Minibinder design against an ArsR/SmtB family transcription factor

This site posed a problem of mixed chemistry: small nonpolar patches lay among glutamines and long, positively charged side chains, so a binder had to cover the former while accommodating the latter. The target was a metalloregulator ArsR/SmtB family transcription factor from Paracoccaceae, possibly one domain of it, and the binder was a helical minibinder of 82 residues. All structures and binding outcomes here were computed, not measured.

Target sequence: MTANVPSSAPQGAFDPSGQGEALGRAVALLRALGHEGRLEILCNLIGGERNVSDLTQAVGTSQPAVSQQLMRLRAEGLVKSRRQGKMILYSIAQSEVVQIVSALRDAYCPTENGAC

Starting binder sequence: MSFLDRLYSIAERVFEERFEELLKEKGISEDEEEKLDEEYFRLYMKLLTYAVRFAEKNPGMSDEEIEKKAIELADMVMKELD

This is the structural model for those sequences.
Amino acid sequence: MTANVPSSAPQGAFDPSGQGEALGRAVALLRALGHEGRLEILCNLIGGERNVSDLTQAVGTSQPAVSQQLMRLRAEGLVKSRRQGKMILYSIAQSEVVQIVSALRDAYCPTENGAC
Amino acid sequence: MSFLDRLYSIAERVFEERFEELLKEKGISEDEEEKLDEEYFRLYMKLLTYAVRFAEKNPGMSDEEIEKKAIELADMVMKELD
Repeated sequence: MTANVPSSAPQGAFDPSGQGEALGRAVALLRALGHEGRLEILCNLIGGERNVSDLTQAVGTSQPAVSQQLMRLRAEGLVKSRRQGKMILYSIAQSEVVQIVSALRDAYCPTENGAC
Repeated sequence: MSFLDRLYSIAERVFEERFEELLKEKGISEDEEEKLDEEYFRLYMKLLTYAVRFAEKNPGMSDEEIEKKAIELADMVMKELD
């Protein structure tokens, strides 16, 4: 069922030489997600690209605060950006981030429109 | 609206205007846009950092002083493209 050629897509299941690196990357991801503002931003990006003004409205904090968290997320590779004229559009860079954030939203925000 | 919010809002707008003027002057090709996107993001981050640090050190200022400082920050960041 999960058989990819010639392995599962992620190789982290068995790699004795790389096991410490995989755990380190997982911990770094969790540390990046362990901020209420960053997690809320990621929840609002599950549905696609959004600019900083839209994210600020959705999150309900200040634009400098949202911008600081987006830059942290981008520096850690969790969010990517593209420029459209003078506008910057942000999206989630990694499918595993979508999966984790969706699971958290489903577990803790199951009865609303999914804003977390 | 906080002092930081007002300062940064103006600085961001001026920075964006300056950058857009530069793009019009230089006639940037599609290949060159990707390199400029990374510089744009880097300078955008630096603008934010300057505004935050300034607001931390200063209790506030009049609206006229805020506008002058915001323009100064945007221009300072734009000089790094040279």

In the starting model, the binder's first helix lay against target Gln63 and Pro64 at one end and target Arg83 and Lys86 at the other. Its second helix ran along a target helix, from Pro64 to Arg74, and across the strands carrying Arg83 and Ile88. Each candidate was made from, and compared with, the best design up to that point, called the parent sequence. All mutations were in the binder.

1. Y44H replaced a second-helix tyrosine that rested on target Met71 and Ile88. The mutation was predicted to diminish binding, and the parent sequence was kept. The candidate could not be placed reliably on the target. Histidine is smaller and more polar than tyrosine, and probably covered this nonpolar patch less well.

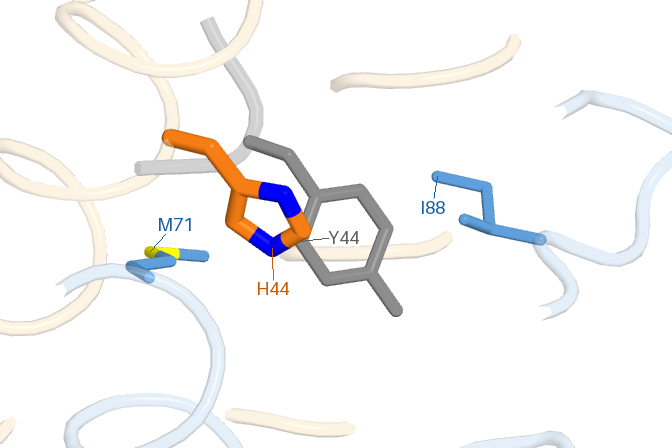
Y44H is shown near target Met71 and Ile88, with the old side chain in gray, the new one in orange and target residues in blue. Dashes in these pictures mark polar contacts in a single prediction; only those that persist from model to model count as bonds in the text.

2. E38A and M45D changed two second-helix residues: Glu38 formed a salt bridge with target Arg74, and Met45 lay against target Met71. Together they were predicted to boost binding greatly, and the candidate became the parent sequence. Ala38 made no lasting contact, while Asp45 took over the bridge to Arg74 and still touched Met71. Binder Asp5 and Val52 gained contacts with target Pro64 and Gln68, respectively, and binder Tyr40 lost its hydrogen bond to the backbone of target Lys86. Relocating the acid may have seated the helix better, though neither mutation was tested alone.

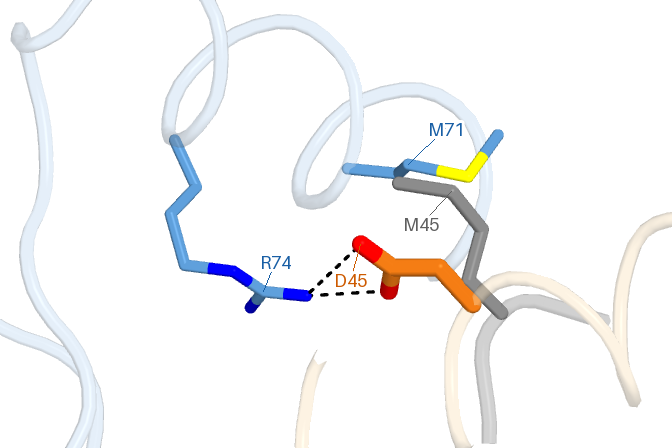
M45D is shown with target Met71 and Arg74.

3. F19Y added a hydroxyl to a first-helix ring that leaned on target Arg83. Predicted binding was essentially unchanged, so the parent sequence stayed. Tyr19 made the same contact, suggesting that the hydroxyl offered nothing extra.

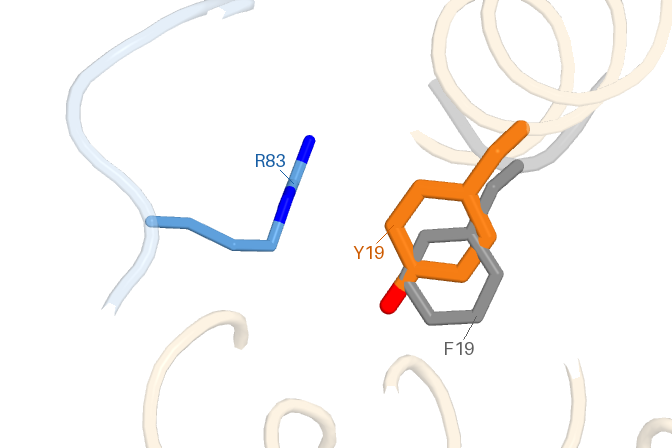
F19Y is shown beside target Arg83.

4. Y40I and Y44F altered tyrosines a turn apart on the second helix, with Tyr40 touching target Arg83 and Ile88, and Tyr44 touching Ile88. The pair was computed to be highly unfavorable and was dropped. No dependable binding arrangement emerged. A branched isoleucine may have been a poor substitute for a flat ring against arginine, but the lost hydroxyl at position 44 could also have mattered.

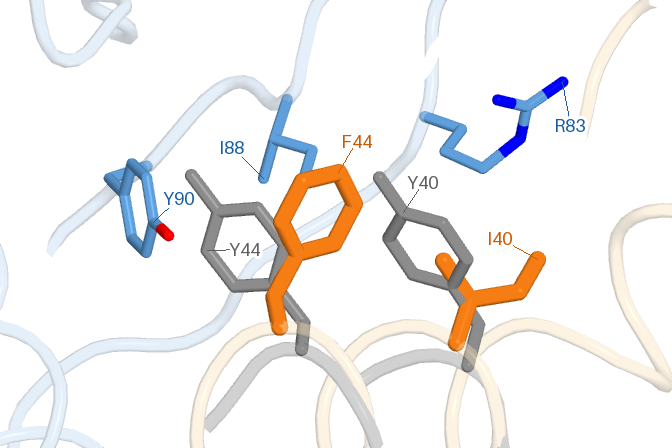
Y40I and Y44F are shown with target Arg83, Ile88 and Tyr90.

5. Y8V put a small, branched side chain in place of the first-helix tyrosine lying on target Pro64. This candidate was expected to be a much weaker binder, and the parent sequence stood. Val8 still reached Pro64, but binder Leu48 no longer did, and binder Glu12 lost its hydrogen bond to target Gln63. A new salt bridge from binder Glu16 to target Arg83 did not compensate. Aromatic rings stack well on proline, and valine probably offered too little surface.

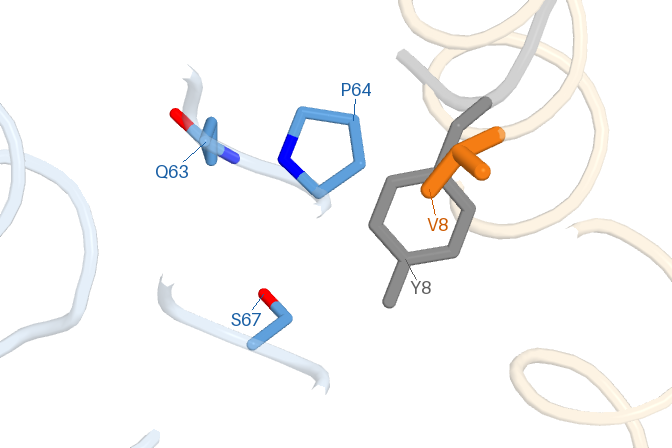
Y8V is shown with target Gln63, Pro64 and Ser67.

6. D5E, E20I, Y40F and D45E spanned both helices. Binder Asp5 touched target Pro64, Glu20 had no regular partner, Tyr40 met target Arg83 and Ile88, and Asp45 met target Met71 and bridged to Arg74. The set was predicted to diminish binding sharply and was discarded. The model gave no trustworthy placement, so contacts could not explain the loss. Lengthening the two acids may have disturbed their fit, but no single mutation could be blamed.

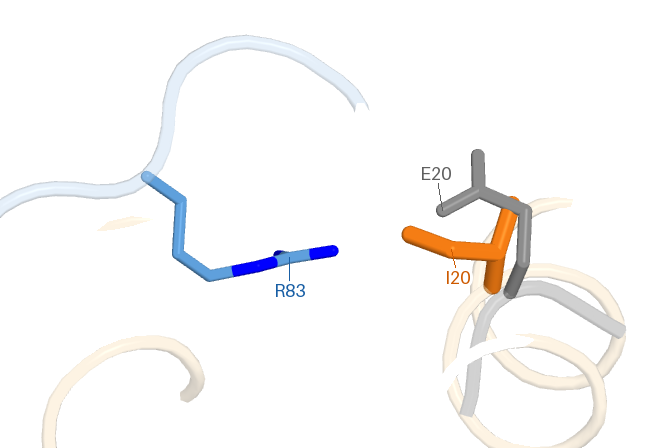
E20I is shown near target Arg83, with the candidate superimposed on the parent's pose.

7. F41M exchanged a second-helix ring for a flexible, nonpolar chain where Phe41 touched target Arg74, Ser81, Arg82, Arg83 and Ile88. The mutation was computed to be favorable and entered the parent sequence. Met41 retained only the contacts with Arg74 and Ile88. Elsewhere, binder Glu20 formed a salt bridge with target Lys86, and binder Phe19 eased away from Arg83. Methionine may have fitted between the target's helix and strands more comfortably than a rigid ring, despite touching less of the target.

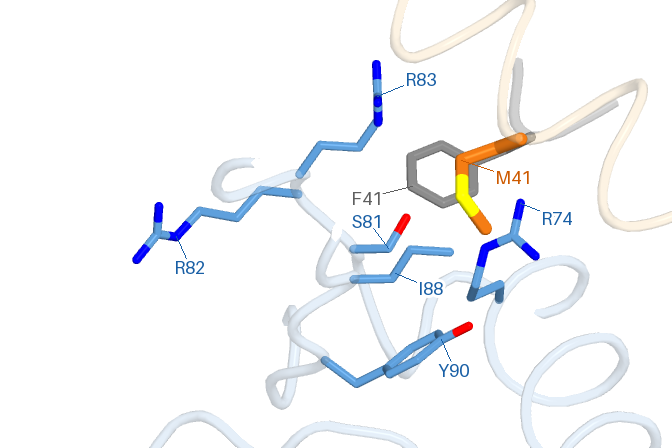
F41M is shown among target Arg74, Ser81, Arg82, Arg83, Ile88 and Tyr90.

8. D5E, E33N, D37E and Y40M came together. Binder Asp5 lay on target Pro64, while on the second helix Glu33 grazed target Arg83, Asp37 formed a salt bridge with it, and Tyr40 touched both it and Ile88. A much weaker binder was expected, and the parent sequence was retained. The binder shifted, with Glu5 touching target Ser62 as well as Pro64, and Asn33 finding no partner. Glu37 only brushed target Arg82 and Arg83, and Met40 kept Arg83 but lost Ile88. Losing the bridge and the ring beside Arg83 plausibly loosened this end of the interface.

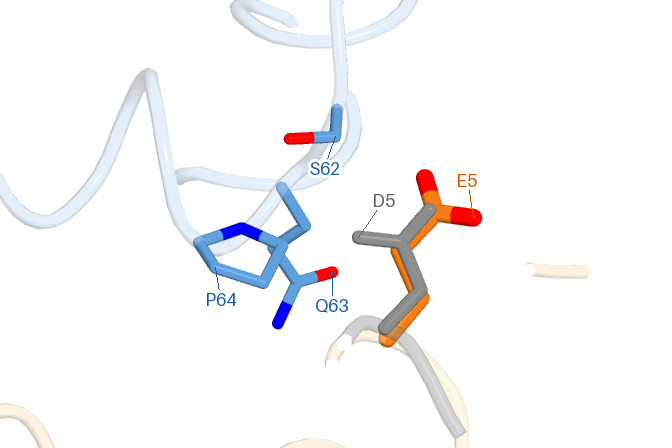
D5E is shown with target Ser62, Gln63 and Pro64.

9. D5R, E12Q, Y44S and V52K affected binder Asp5 on target Pro64, Glu12 hydrogen-bonded to target Gln63, Tyr44 on target Ile88, and Val52 on target Gln68. The combination was computed to be strongly unfavorable and was not carried forward. Its position on the target was uncertain. Adding positive charge near a basic surface and removing the ring at position 44 were both plausible causes.

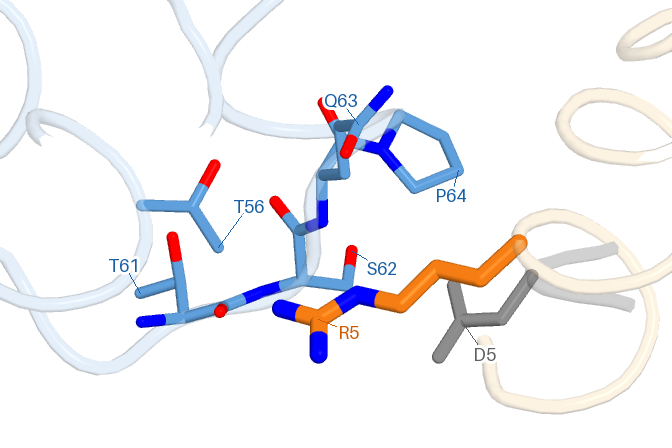
D5R is shown near target Ser62, Gln63 and Pro64, with the candidate overlaid on the parent's pose.

10. Y40H and L48F changed the second helix where Tyr40 met target Arg83 and Ile88, and where Leu48 sat against target Pro64, Ser67 and Gln68. They were predicted to diminish binding severely, leaving the parent sequence in place. No convincing complex was obtained. Phenylalanine may have crowded the target helix, or histidine may have been too polar beside Ile88.

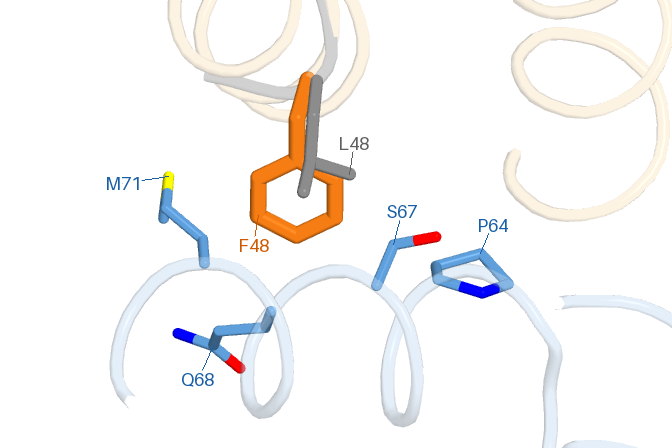
L48F is shown with target Pro64, Ser67, Gln68 and Met71.

11. E20V and Y40N replaced the first-helix acid paired with target Lys86 and the second-helix ring on target Arg83 and Ile88. The candidate was expected to be a far weaker binder and was set aside. It could not be docked with confidence. Short, polar asparagine probably could not supply the ring's packing surface, although the removal of the acid was not assessed separately.

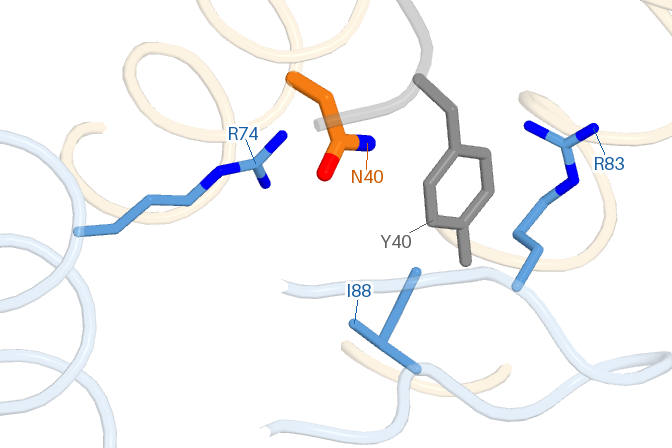
Y40N is shown with target Arg74, Arg83 and Ile88.

12. D45E and L48A lengthened the acid that met target Met71 and Arg74 and trimmed the leucine on target Pro64, Ser67 and Gln68. The changes were computed to be very unfavorable, so the parent sequence remained. Glu45 kept both contacts and added a hydrogen bond to target Tyr90, whereas Ala48 reached only Pro64. Binder Tyr8 and Glu16 gained contacts with target Gln63 and Lys86, respectively, and binder Tyr40 regained its backbone hydrogen bond. Binder Asp5, however, left Pro64, and binder Met41 left Arg74. Lost leucine packing may have outweighed the new polar contacts, though the longer acid could also have displaced the helix.

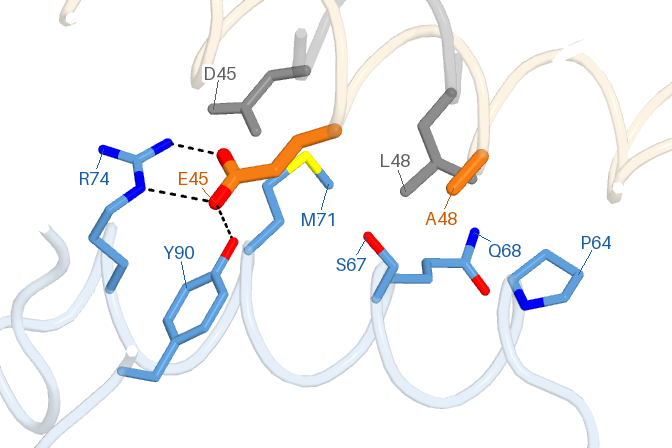
D45E and L48A are shown with target Pro64, Ser67, Gln68, Met71, Arg74 and Tyr90.

13. D5I, E20M, D37W and V52N altered binder Asp5 on target Pro64, the Glu20 and Asp37 salt bridges to target Lys86 and Arg83, and Val52 on target Gln68. Binding was predicted to diminish greatly, and the mutations were not kept. The model settled on no reliable orientation. Removing three acids probably weakened attraction to this basic site, and tryptophan may have been too bulky beside Arg83.

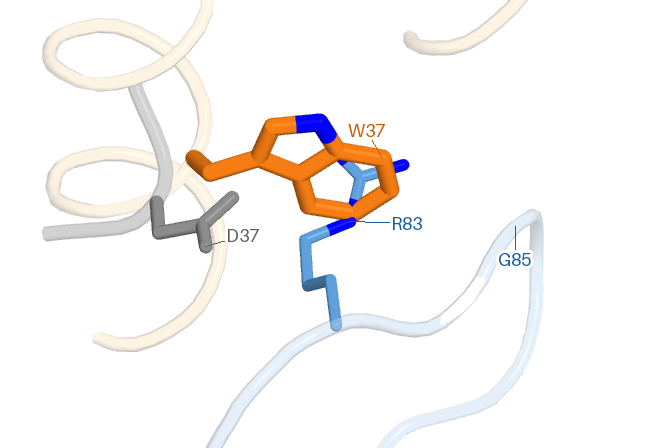
D37W is shown near target Arg83 and Gly85, with the candidate placed on the parent's pose.

14. D5V and F19Y both lay in the first helix, where Asp5 touched target Pro64 and Phe19 now only grazed target Arg83. The pair was computed to be unfavorable, and the parent sequence was unchanged. Tyr19 still grazed Arg83, but the binder moved, bringing Val5 onto target Gln68 and Met71. Binder Leu4 and Tyr8 left Pro64 for Met71, Tyr8 hydrogen-bonded to target Arg74, and binder Glu12 lost its bond to target Gln63. Since F19Y had been neutral in an earlier parent, valine was the likelier cause, perhaps by drawing the helix toward nonpolar Met71.

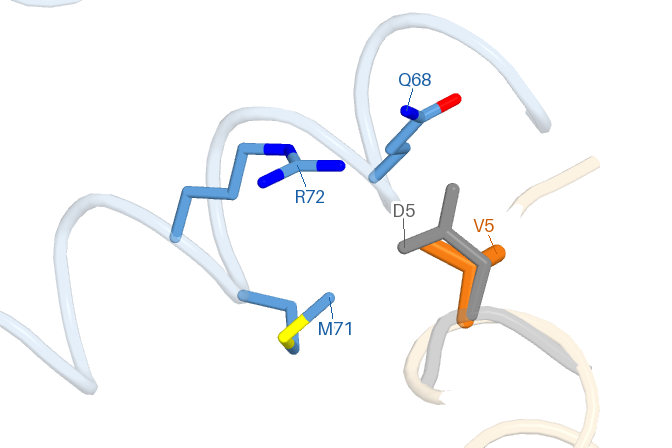
D5V is shown with target Gln68, Met71 and Arg72, with the parent binder laid onto the new pose.

15. E16F put an aromatic ring in place of a first-helix acid that scarcely reached target Lys86. It was predicted to diminish binding and was not adopted. Phe16 settled on target Ile88, while binder Asp37 and Val52 lost their packing against target Arg83 and Gln68, respectively. In this setting, the ring may have gained its contact at the expense of the second helix's fit.

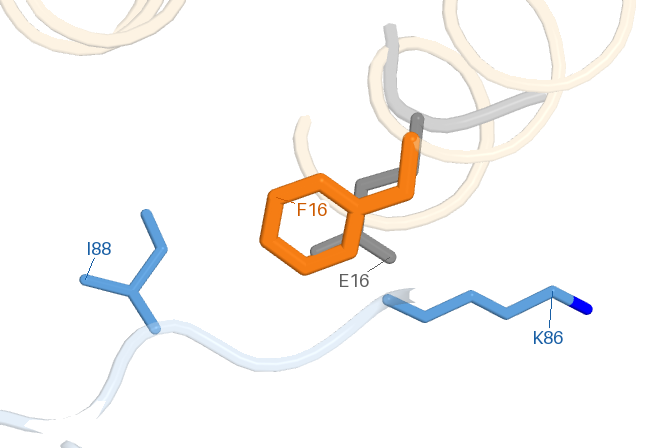
E16F is shown with target Lys86 and Ile88.

16. Y40F removed the hydroxyl from the second-helix ring on target Arg83 and Ile88. The mutation was computed to be about neutral, and the parent sequence kept its tyrosine. Phe40 preserved both contacts, suggesting that the ring mattered more than the hydroxyl. Y40F alone was therefore unlikely to explain candidate 6.

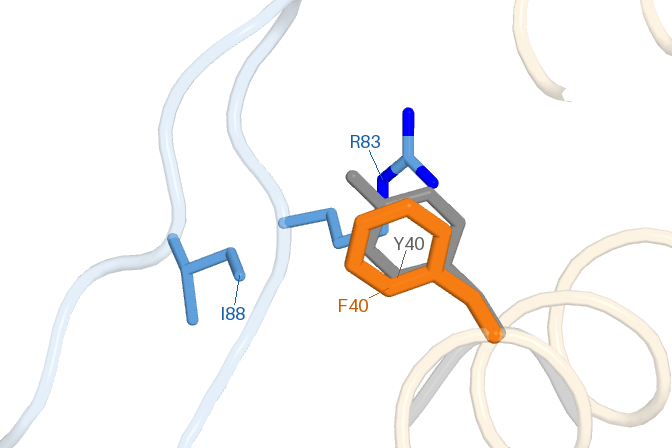
Y40F is shown with target Arg83 and Ile88.

17. Y8W, E16F, E20D and L36Y were combined. On the first helix, Tyr8 lay on target Pro64, Glu16 brushed target Lys86 and Glu20 bridged to that lysine, while second-helix Leu36 had no regular target contact. The candidate was expected to be a stronger binder and became the parent sequence. Trp8 stayed on Pro64, and Phe16 now lay against target Gly85 and Lys86. Neither Asp20 nor Tyr36 held a contact, so the Lys86 bridge appeared dispensable. The larger ring on proline and the packing against the loop may both have helped, but no mutation could be credited individually. E16F had been unfavorable alone, so its effect may have depended on the accompanying changes.

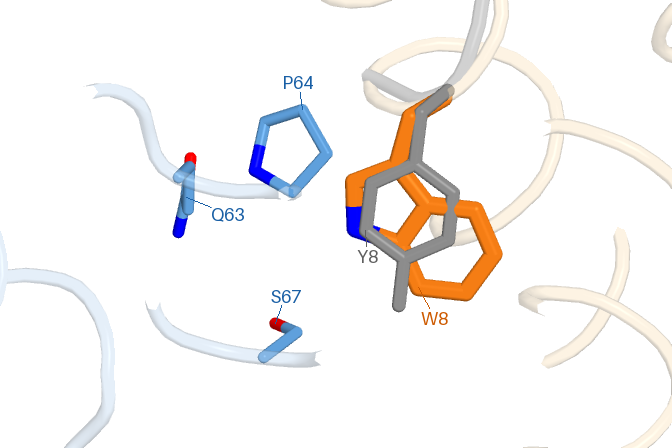
Y8W is shown with target Gln63, Pro64 and Ser67.

Candidate 17 was the best design overall, carrying Y8W, E16F, E20D, L36Y, E38A, F41M and M45D. Its interface was modelled with confidence, and it was expected to be a much stronger binder than the starting design.

Final binder sequence: MSFLDRLWSIAERVFFERFDELLKEKGISEDEEEKYDAEYMRLYDKLLTYAVRFAEKNPGMSDEEIEKKAIELADMVMKELD

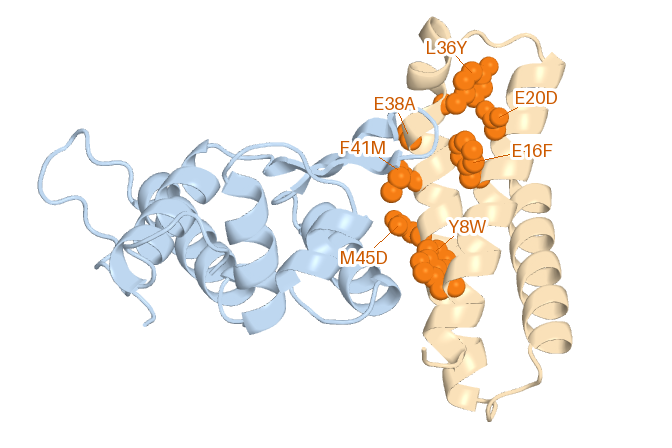
The final complex is shown with the target in pale blue, the binder in pale orange and side chains that differ from the start as orange spheres.

For this target, the predictions favored a large aromatic ring at binder position 8 on target Pro64, flanked by binder Leu4 and Asp5, with binder Leu48 and Val52 along the same target helix. They favored aspartates at binder positions 37 and 45, paired with target Arg83 and Arg74. Between those acids, the preferred binder residues were tyrosine or phenylalanine at 40 against Arg83, and methionine at 41 and tyrosine at 44 against target Ile88. Phenylalanine at binder position 16, on the target's Gly85 and Lys86 loop, was favored only in combination.

The clearest changes to avoid were a small side chain at binder position 8 and histidine at 44. Evidence from combined mutations also argued, less firmly, against small, polar or nonaromatic replacements at 40, resizing Leu48, replacing the aspartates at 5, 37 and 45, and adding positive charge. Extra hydrogen bonds or salt bridges did not rescue predicted binding in candidates that had lost packing around target Pro64.